The target was small ribosomal subunit protein bS6.

Target sequence: MRKYDGTYIFVGLAKDDNVDALLDKAQSEITRLNGVVVNTEVLGKRTFARPMNKKESGVYARIRFEMDPAKVNALRDRYLIMEDMFRVQLQVVDERREATLAEQAVKFKAREEARQAAAEAAAEAAEENDYDDAVESDSDDYAADEV

Starting minibinder sequence: GKVITLPMGFAFNPLEEAKQAIRETRREVREDGEEEHLIFFTVLTKDEIFDLAEYLMDEEFFFQPDPENGLVYVFVEA

Modelled complex:
């Protein structure tokens, strides 16, 4: 048993009920091969403007599962013949990548919050625009000067 | 590996610039003798993220999109 991430693009009618049915189909193929679904996440949804007749929707999802590596090719072969599975990518979970992504997400949020707080402080200082000779101080231009 | 942040808000064609950045990063991974680098694409629209995701899946990259925040993370191997 190893951990895998399946990334899926489903295509079909643009309905919320259809998304759950598509996810159930993908999960059922995993459990039919004695895999265990750990987590399912909808990544996003897009409506395609097709030139033919009707708009189609694409739903992007990720399913984390555990499965015997010997059965993963059989799983891939099943997905290839399913009409609703426009694209399927099955990859082994890399825990180093998971840790790196978690670190970057925390750093990104911290930087966005600091940038917003600095912009608000600068806007307030500009509105007051009142010079007190008692303190000149300063400003610190952190990122560029600290290197 | 390295983490490379690329804001795409200035790009004339963000999808093509992202593809070019991935190719250049792949060369850097090989030259640096590393296993992989992480590219952090920012300032993308929802449609640009899904177009990029389609490409990334076709090329078998590991990626994580965040359409609400305009982000895509891509791990690039040699």
């Amino acid at each position: 048993m190893r951990k895998y991430d399946g990334t899926y693009i489903f295509v079909g009618l643009a309905k919320d009920d259809n998304v759950d049915a598509l996810l159930d189909k993908a999960q059922s193929e995993i459990t039919r091969l004695n895999g265990v679904v750990v987590n399912t996440e909808v990544l996003g949804k897009r409506t395609f403007a097709r030139p033919m007749n009707k708009k189609e929707s694409g739903v992007y999802a990720r399913i984390r599962f555990e499965m015997d590596p010997a059965k993963v090719n059989a799983l891939r072969d099943r997905y290839l013949i399913m009409e609703d599975m426009f694209r399927v990518q099955l990859q082994v979970v890399d825990e180093r990548r998971e840790a790196t992504l978690a670190e970057q997400a925390v750093k990104f949020k911290a930087r966005e919050e600091a940038r917003q707080a600095a912009a608000e402080a600068a806007a307030e200082a500009a509105e007051e625009n009142d010079y007190d000779d008692a303190v000149e101080s300063d400003s610190d231009d952190y990122a560029a000067d600290e290197v | 590996g390295k983490v490379i942040t690329l804001p795409m808000g200035f790009a004339f064609n963000p999808l093509e610039e992202a593809k070019q950045a991935i190719r250049e990063t792949r060369r850097e991974v090989r030259e640096d003798g590393e296993e992989e680098h992480l590219i952090f694409f920012t300032v993308l629209t929802k449609d640009e993220i899904f177009d990029l995701a389609e490409y990334l899946m076709d090329e078998e990259f590991f990626f994580q999109p965040d359409p609400e925040n305009g982000l895509v993370y891509v791990f690039v191997e040699a």

All structures and outcomes described here were computed predictions, not experimental measurements.

With the substitution of binder Phe40 to Glu, the first variant ended up binding better in the prediction. On the second strand, a ring lying against target Phe108 gave way to a salt bridge with target Arg111. The gain may have come more from shedding the bulky ring than from adding the charge. Glu40 was carried forward.

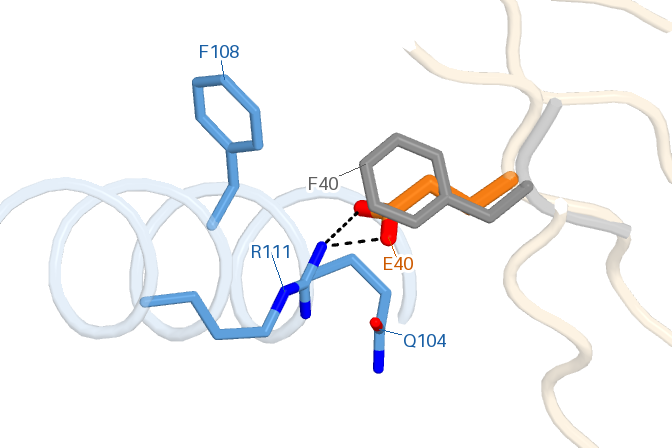
Phe40 to Glu, with the old side chain gray, the new one orange, and target Gln104, Phe108 and Arg111 blue. Here and below, any dashes link polar atoms that lie close in one sampled model; the text goes by what most predictions agree on, which may be fewer bonds.

Phe50 to Lys was predicted to be strongly affinity-reducing and was dropped. From the binder's second helix, phenylalanine had covered target Leu43 through Arg46 and Tyr60, whereas lysine reached only Tyr60. The salt bridge from binder Glu54 to target Arg87 also disappeared. This patch probably needed a broad, flat side chain.

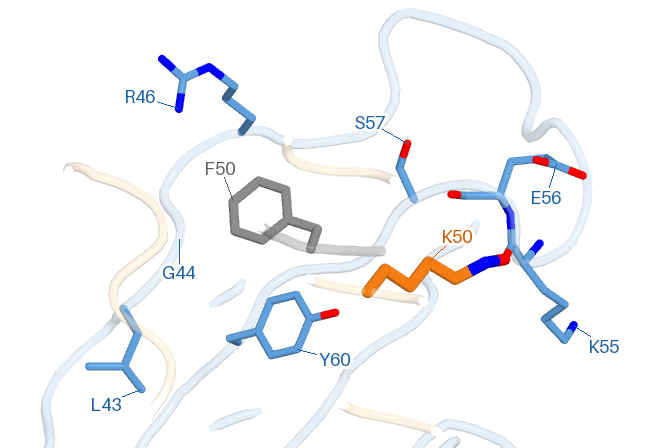
Phe50 to Lys, near target Leu43, Gly44, Arg46 and Tyr60.

The Asn69 to Ile variant was modelled as binding about equally to the best design so far and was not kept. Both residues rested on target Phe108 from a binder loop, so extra hydrophobicity there seemed to add little.

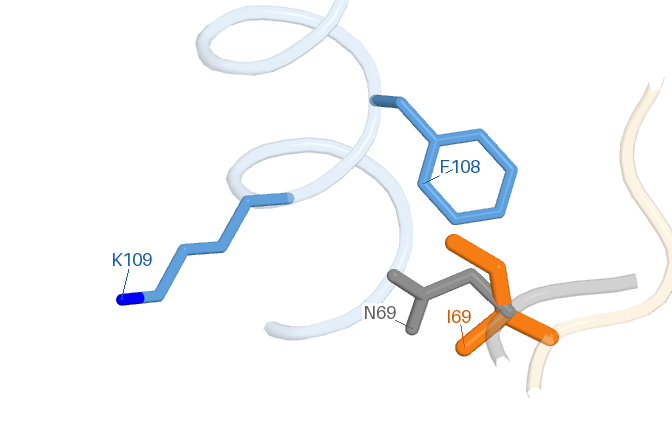
Asn69 to Ile, beside target Phe108 and Lys109.

On the next prediction, Asp51 to Glu with Phe75 to Trp made binding no different, and neither was retained. The longer acid on the second helix lost its salt bridge to target Arg46. On the fourth strand, tryptophan stayed against target Arg97 and Thr100 but left Leu101, suggesting that a larger ring was merely tolerated.

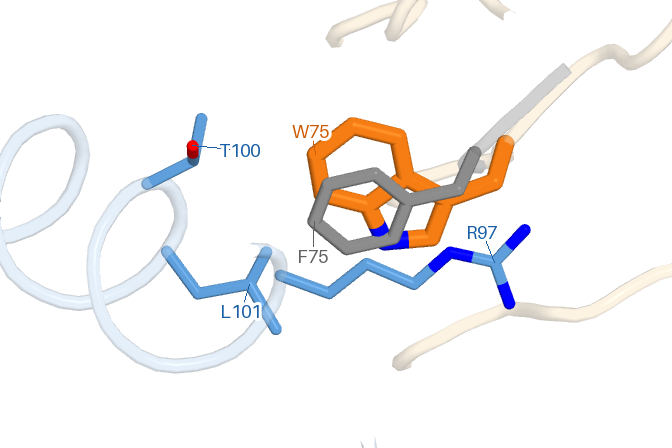
Phe75 to Trp, with target Arg97, Thr100 and Leu101.

With Asp47 to Met and Phe75 to Leu, predicted engagement with the target faded, and the pair was discarded. Binder position 47, on the second helix, lost only a glancing contact with target Arg46. Leucine kept target Arg97 but gave up Thr100 and Leu101, making the missing ring the likelier cause, although neither substitution was tested alone.

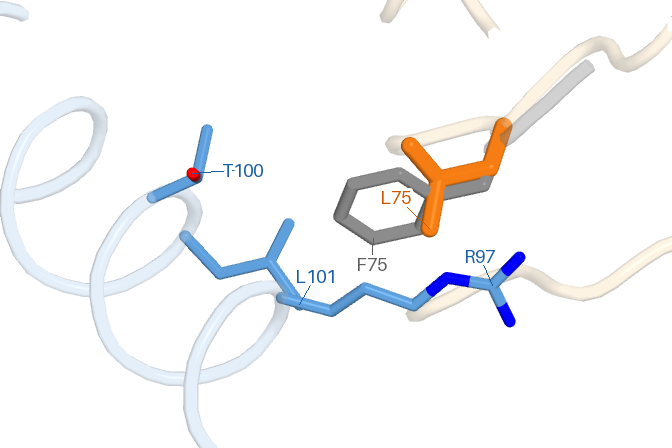
Phe75 to Leu, with target Arg97, Thr100 and Leu101.

Phe62 to Tyr with Gln64 to Arg left the binder's computed hold tighter than in the best design so far. The loop tyrosine kept target Arg97, left Gln91, and hydrogen-bonded to Glu98 and the Asp94 backbone. On the third strand, arginine traded a hydrogen bond to target Arg62 for salt bridges to target Asp5 and Glu98, despite the like charges of target Arg62 and Arg64 nearby. Either substitution could have helped, and both were carried forward.

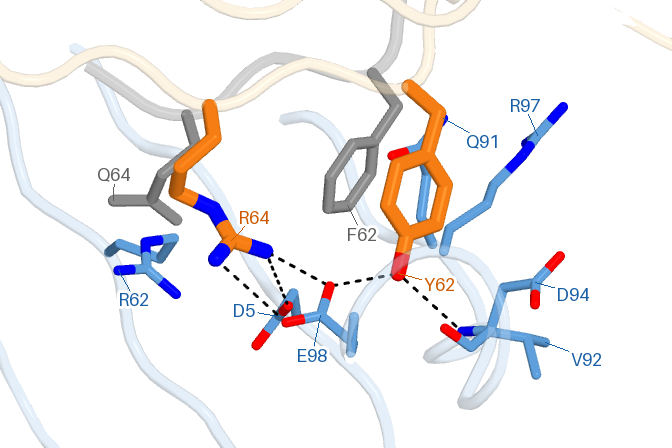
Phe62 to Tyr and Gln64 to Arg, among target Asp5, Arg62, Asp94, Arg97 and Glu98.

As for Glu40 to Asp, the binder was predicted to bind about as well as before, and Glu40 stayed. The shorter acid lost target Arg111 and made no stable contact, implying that this salt bridge contributed little.

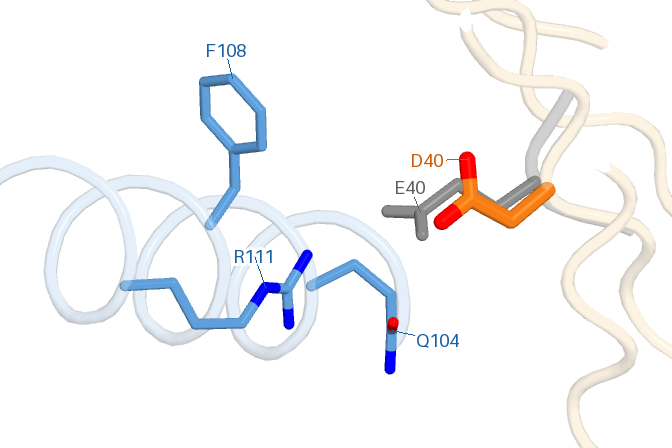
Glu40 to Asp, near target Gln104, Phe108 and Arg111.

Asp47 to Asn with Pro67 to Ala was computed to be affinity-neutral and was set aside. Asparagine removed the salt bridge that binder Asp47 made with target Arg46 in the best design so far, while the loop alanine only grazed target Leu43, where proline had rested. Both contacts appeared dispensable.

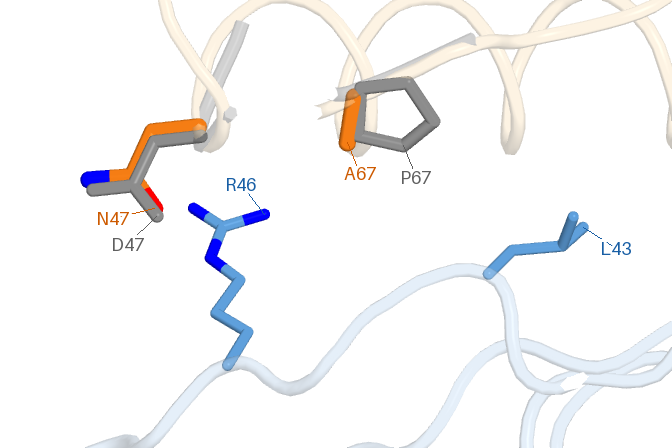
Asp47 to Asn and Pro67 to Ala, with target Leu43 and Arg46.

The variant combining Phe50 to Arg and Glu60 to Asp bound about equally in the model and was not adopted. Arginine lay against target Arg46 and Tyr60 despite the like charge, its flat guanidinium group perhaps standing in for the ring. Binder Asp60, in a loop, hydrogen-bonded to target Gln89 and Gln91, which glutamate had hardly reached, and this may have offset a cost at position 50.

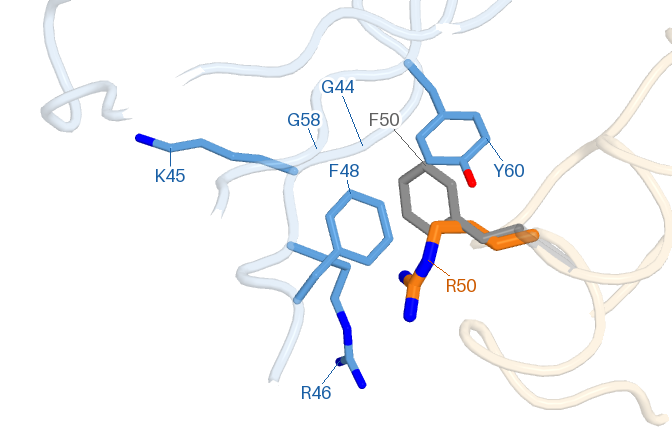
Phe50 to Arg, near target Gly44, Arg46 and Tyr60.

Ala53 to Met with Glu60 to Asn made predicted binding stronger, and both were carried forward. On the second helix, methionine reached target Leu43 and Tyr60, apparently filling space that alanine had left open. Binder Asn60 replaced faint contacts with hydrogen bonds to target Gln89 and, through backbone, Gln91. The contributions of packing and hydrogen bonding could not be separated.

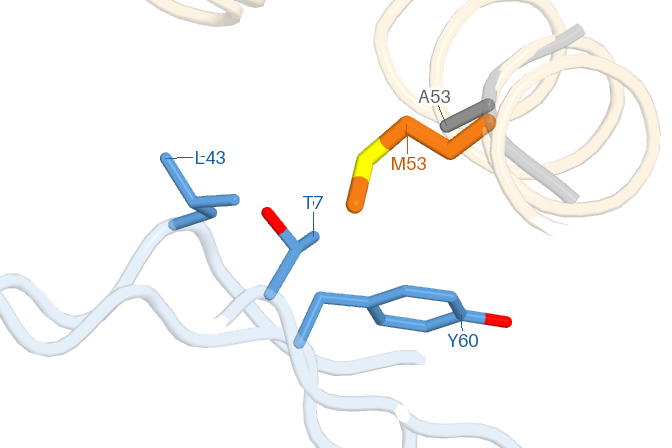
Ala53 to Met, with target Thr7, Leu43 and Tyr60.

The Phe61 to Lys variant's modelled engagement remained steady, and Phe61 was retained. This binder loop position made backbone hydrogen bonds to target Gln89 and Gln91 with either residue, which probably explained why the side chain mattered little.

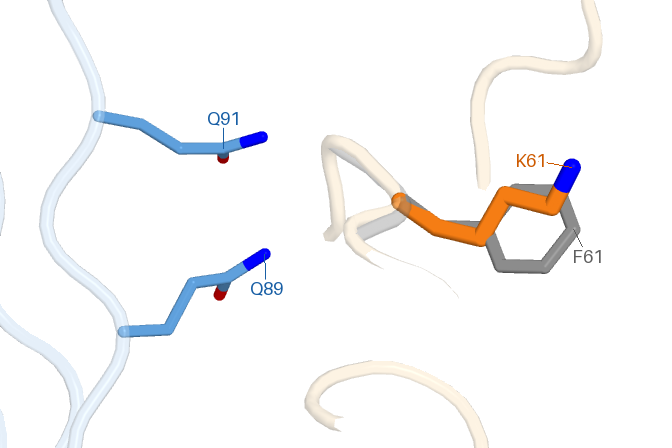
Phe61 to Lys, beside target Gln89 and Gln91.

Glu40 to Val with Leu71 to Ile left the expected hold as it was, and neither was kept. Valine lost the bridge to target Arg111 and only brushed Gln104, again suggesting that the charge was optional. On the fourth strand, isoleucine met target Phe108 as leucine had.

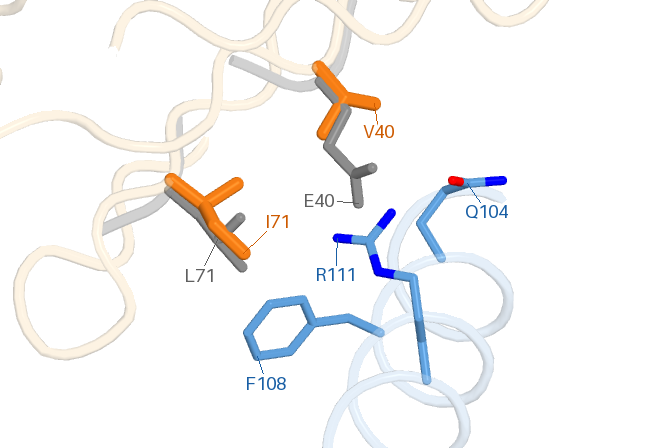
Glu40 to Val and Leu71 to Ile, near target Gln104, Phe108 and Arg111.

After substitution of its Arg64 to Trp, the binder ended up with much the same predicted binding, so arginine stayed. Tryptophan gave up the salt bridges to target Asp5 and Glu98 but still lay against Arg62 and Leu101. Relief from repulsion by the target's arginines may have balanced the loss.

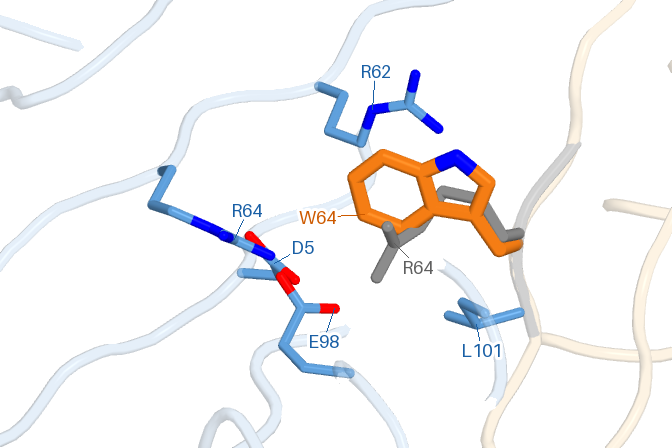
Binder Arg64 to Trp, among target Asp5, Arg62, Arg64, Glu98 and Leu101.

His37 to Tyr with Leu71 to Ile was affinity-neutral in the prediction and went no further. Binder position 37, on the second strand, had no lasting target contact before or after, and isoleucine again preserved the contact with target Phe108.

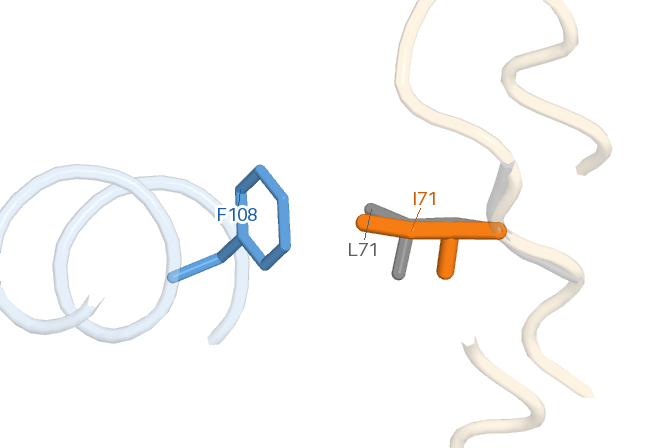
Leu71 to Ile, beside target Phe108.

The variant with Val3 to Ile and Phe50 to Tyr was expected to bind about equally and was not retained. Isoleucine on the first strand still touched target Gln104. Tyrosine kept a ring against target Gly44, Arg46 and Tyr60, and its hydrogen bond to the Leu43 backbone brought no evident benefit.

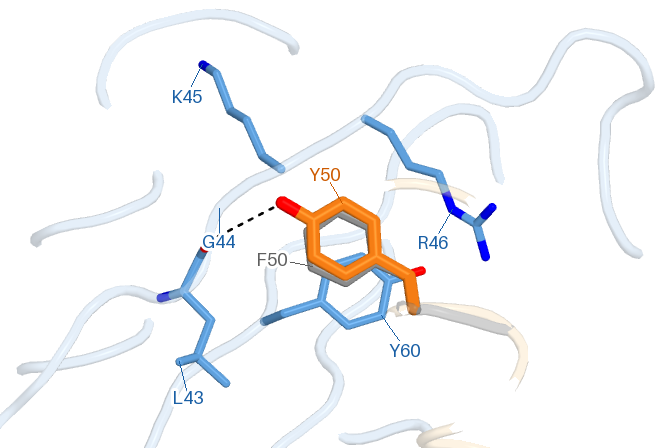
Phe50 to Tyr, with target Leu43, Gly44, Arg46 and Tyr60.

As computed, Met57 to Lys with Phe75 to Tyr made binding far weaker, and both were rejected. From the second helix, methionine had nestled among target Thr7, Tyr8, Ile9, Arg87, Val88 and Gln89, of which lysine kept only Gln89. Nearby backbone hydrogen bonds to target Gln91 also vanished. Since binder Tyr75 preserved the ring's contacts and added a hydrogen bond to the target's Arg97 backbone, the likelier cause was placing a charge in methionine's close-fitting site.

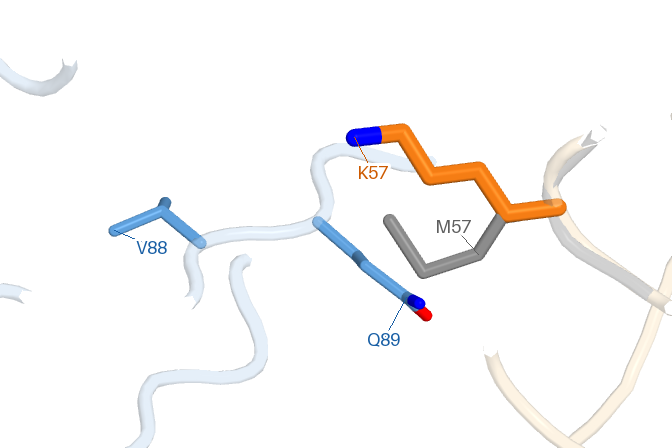
Met57 to Lys, with the old binder laid onto the new pose, near target Val88 and Gln89.

With Met53 to Ile and Asn69 to Leu, predicted engagement held steady, and the pair was not adopted. Isoleucine kept target Tyr60 but lost Leu43, while leucine took over the contact with target Phe108. Methionine's full reach therefore seemed unnecessary at binder position 53.

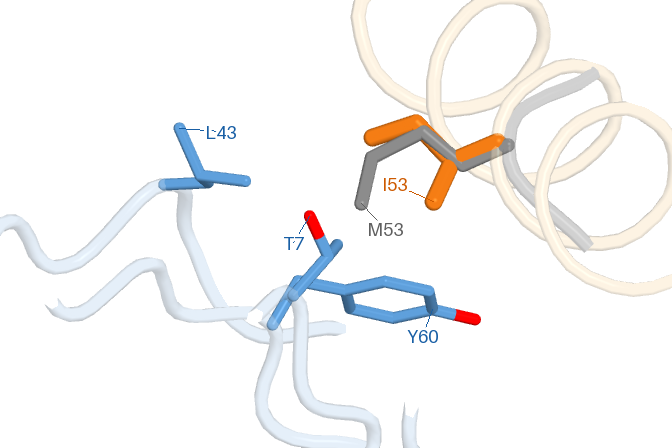
Met53 to Ile, with target Thr7, Leu43 and Tyr60.

Glu40 to Gln left the modelled hold level with the best design so far and was not kept. The neutral amide lost the bridge to target Arg111 and scarcely met Gln104. This supported the inference that the earlier gain here came mainly from removing phenylalanine, though the contacts did not show why that ring was unfavorable.

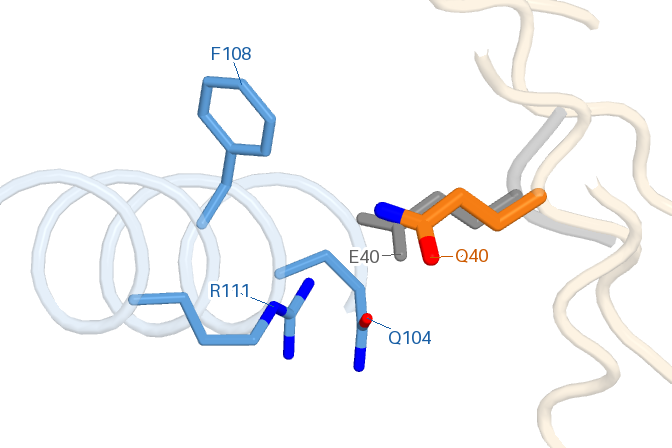
Glu40 to Gln, near target Gln104, Phe108 and Arg111.

As for Glu77 to Met, predicted binding ended up about the same, and glutamate stayed. This loop position lost its salt bridge to target Arg97, perhaps at little cost because binder Glu36 also paired with that arginine.

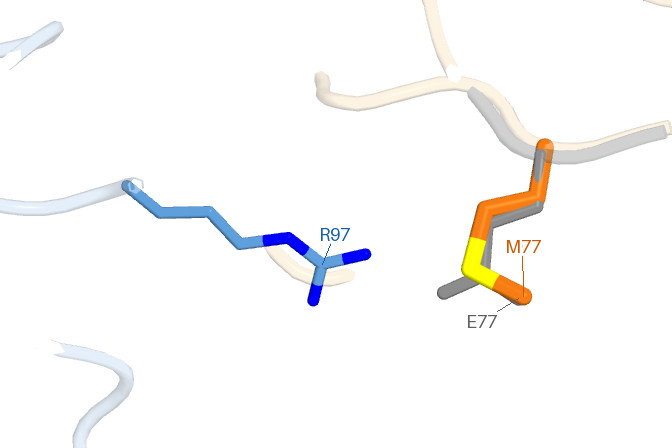
Glu77 to Met, beside target Arg97.

The best design overall combined Phe40 to Glu, Ala53 to Met, Glu60 to Asn, Phe62 to Tyr and Gln64 to Arg. It was predicted to bind far better than the start, with a confidently modelled interface.

Final sequence: GKVITLPMGFAFNPLEEAKQAIRETRREVREDGEEEHLIEFTVLTKDEIFDLMEYLMDENFYFRPDPENGLVYVFVEA

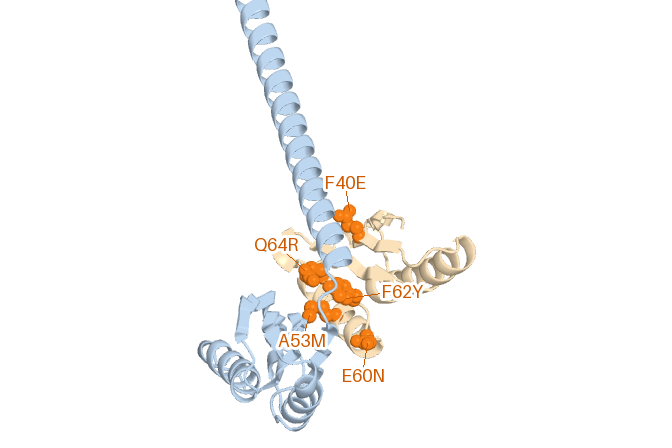
The final complex, with the target pale blue, the binder pale orange, and side chains that differ from the start as orange spheres.

The predictions favored a binder anchored by its second helix, with nonpolar Met57 against the target strands around Ile9 and Val88, and a flat side chain such as Phe or Tyr at position 50 over target Arg46 and Tyr60. An aromatic ring at binder position 75 appeared to suit the target helix around Arg97. Further gains came in pairs: a larger hydrophobic residue at 53 with a short hydrogen-bonding one at 60, and Tyr62 with a large side chain at 64, where Arg and Trp served equally. Salt bridges from binder positions 40, 47 and 77 seemed optional. The predictions argued against Phe at 40 and Lys at 50 and, on evidence from paired substitutions, against Lys at 57 and Leu at 75.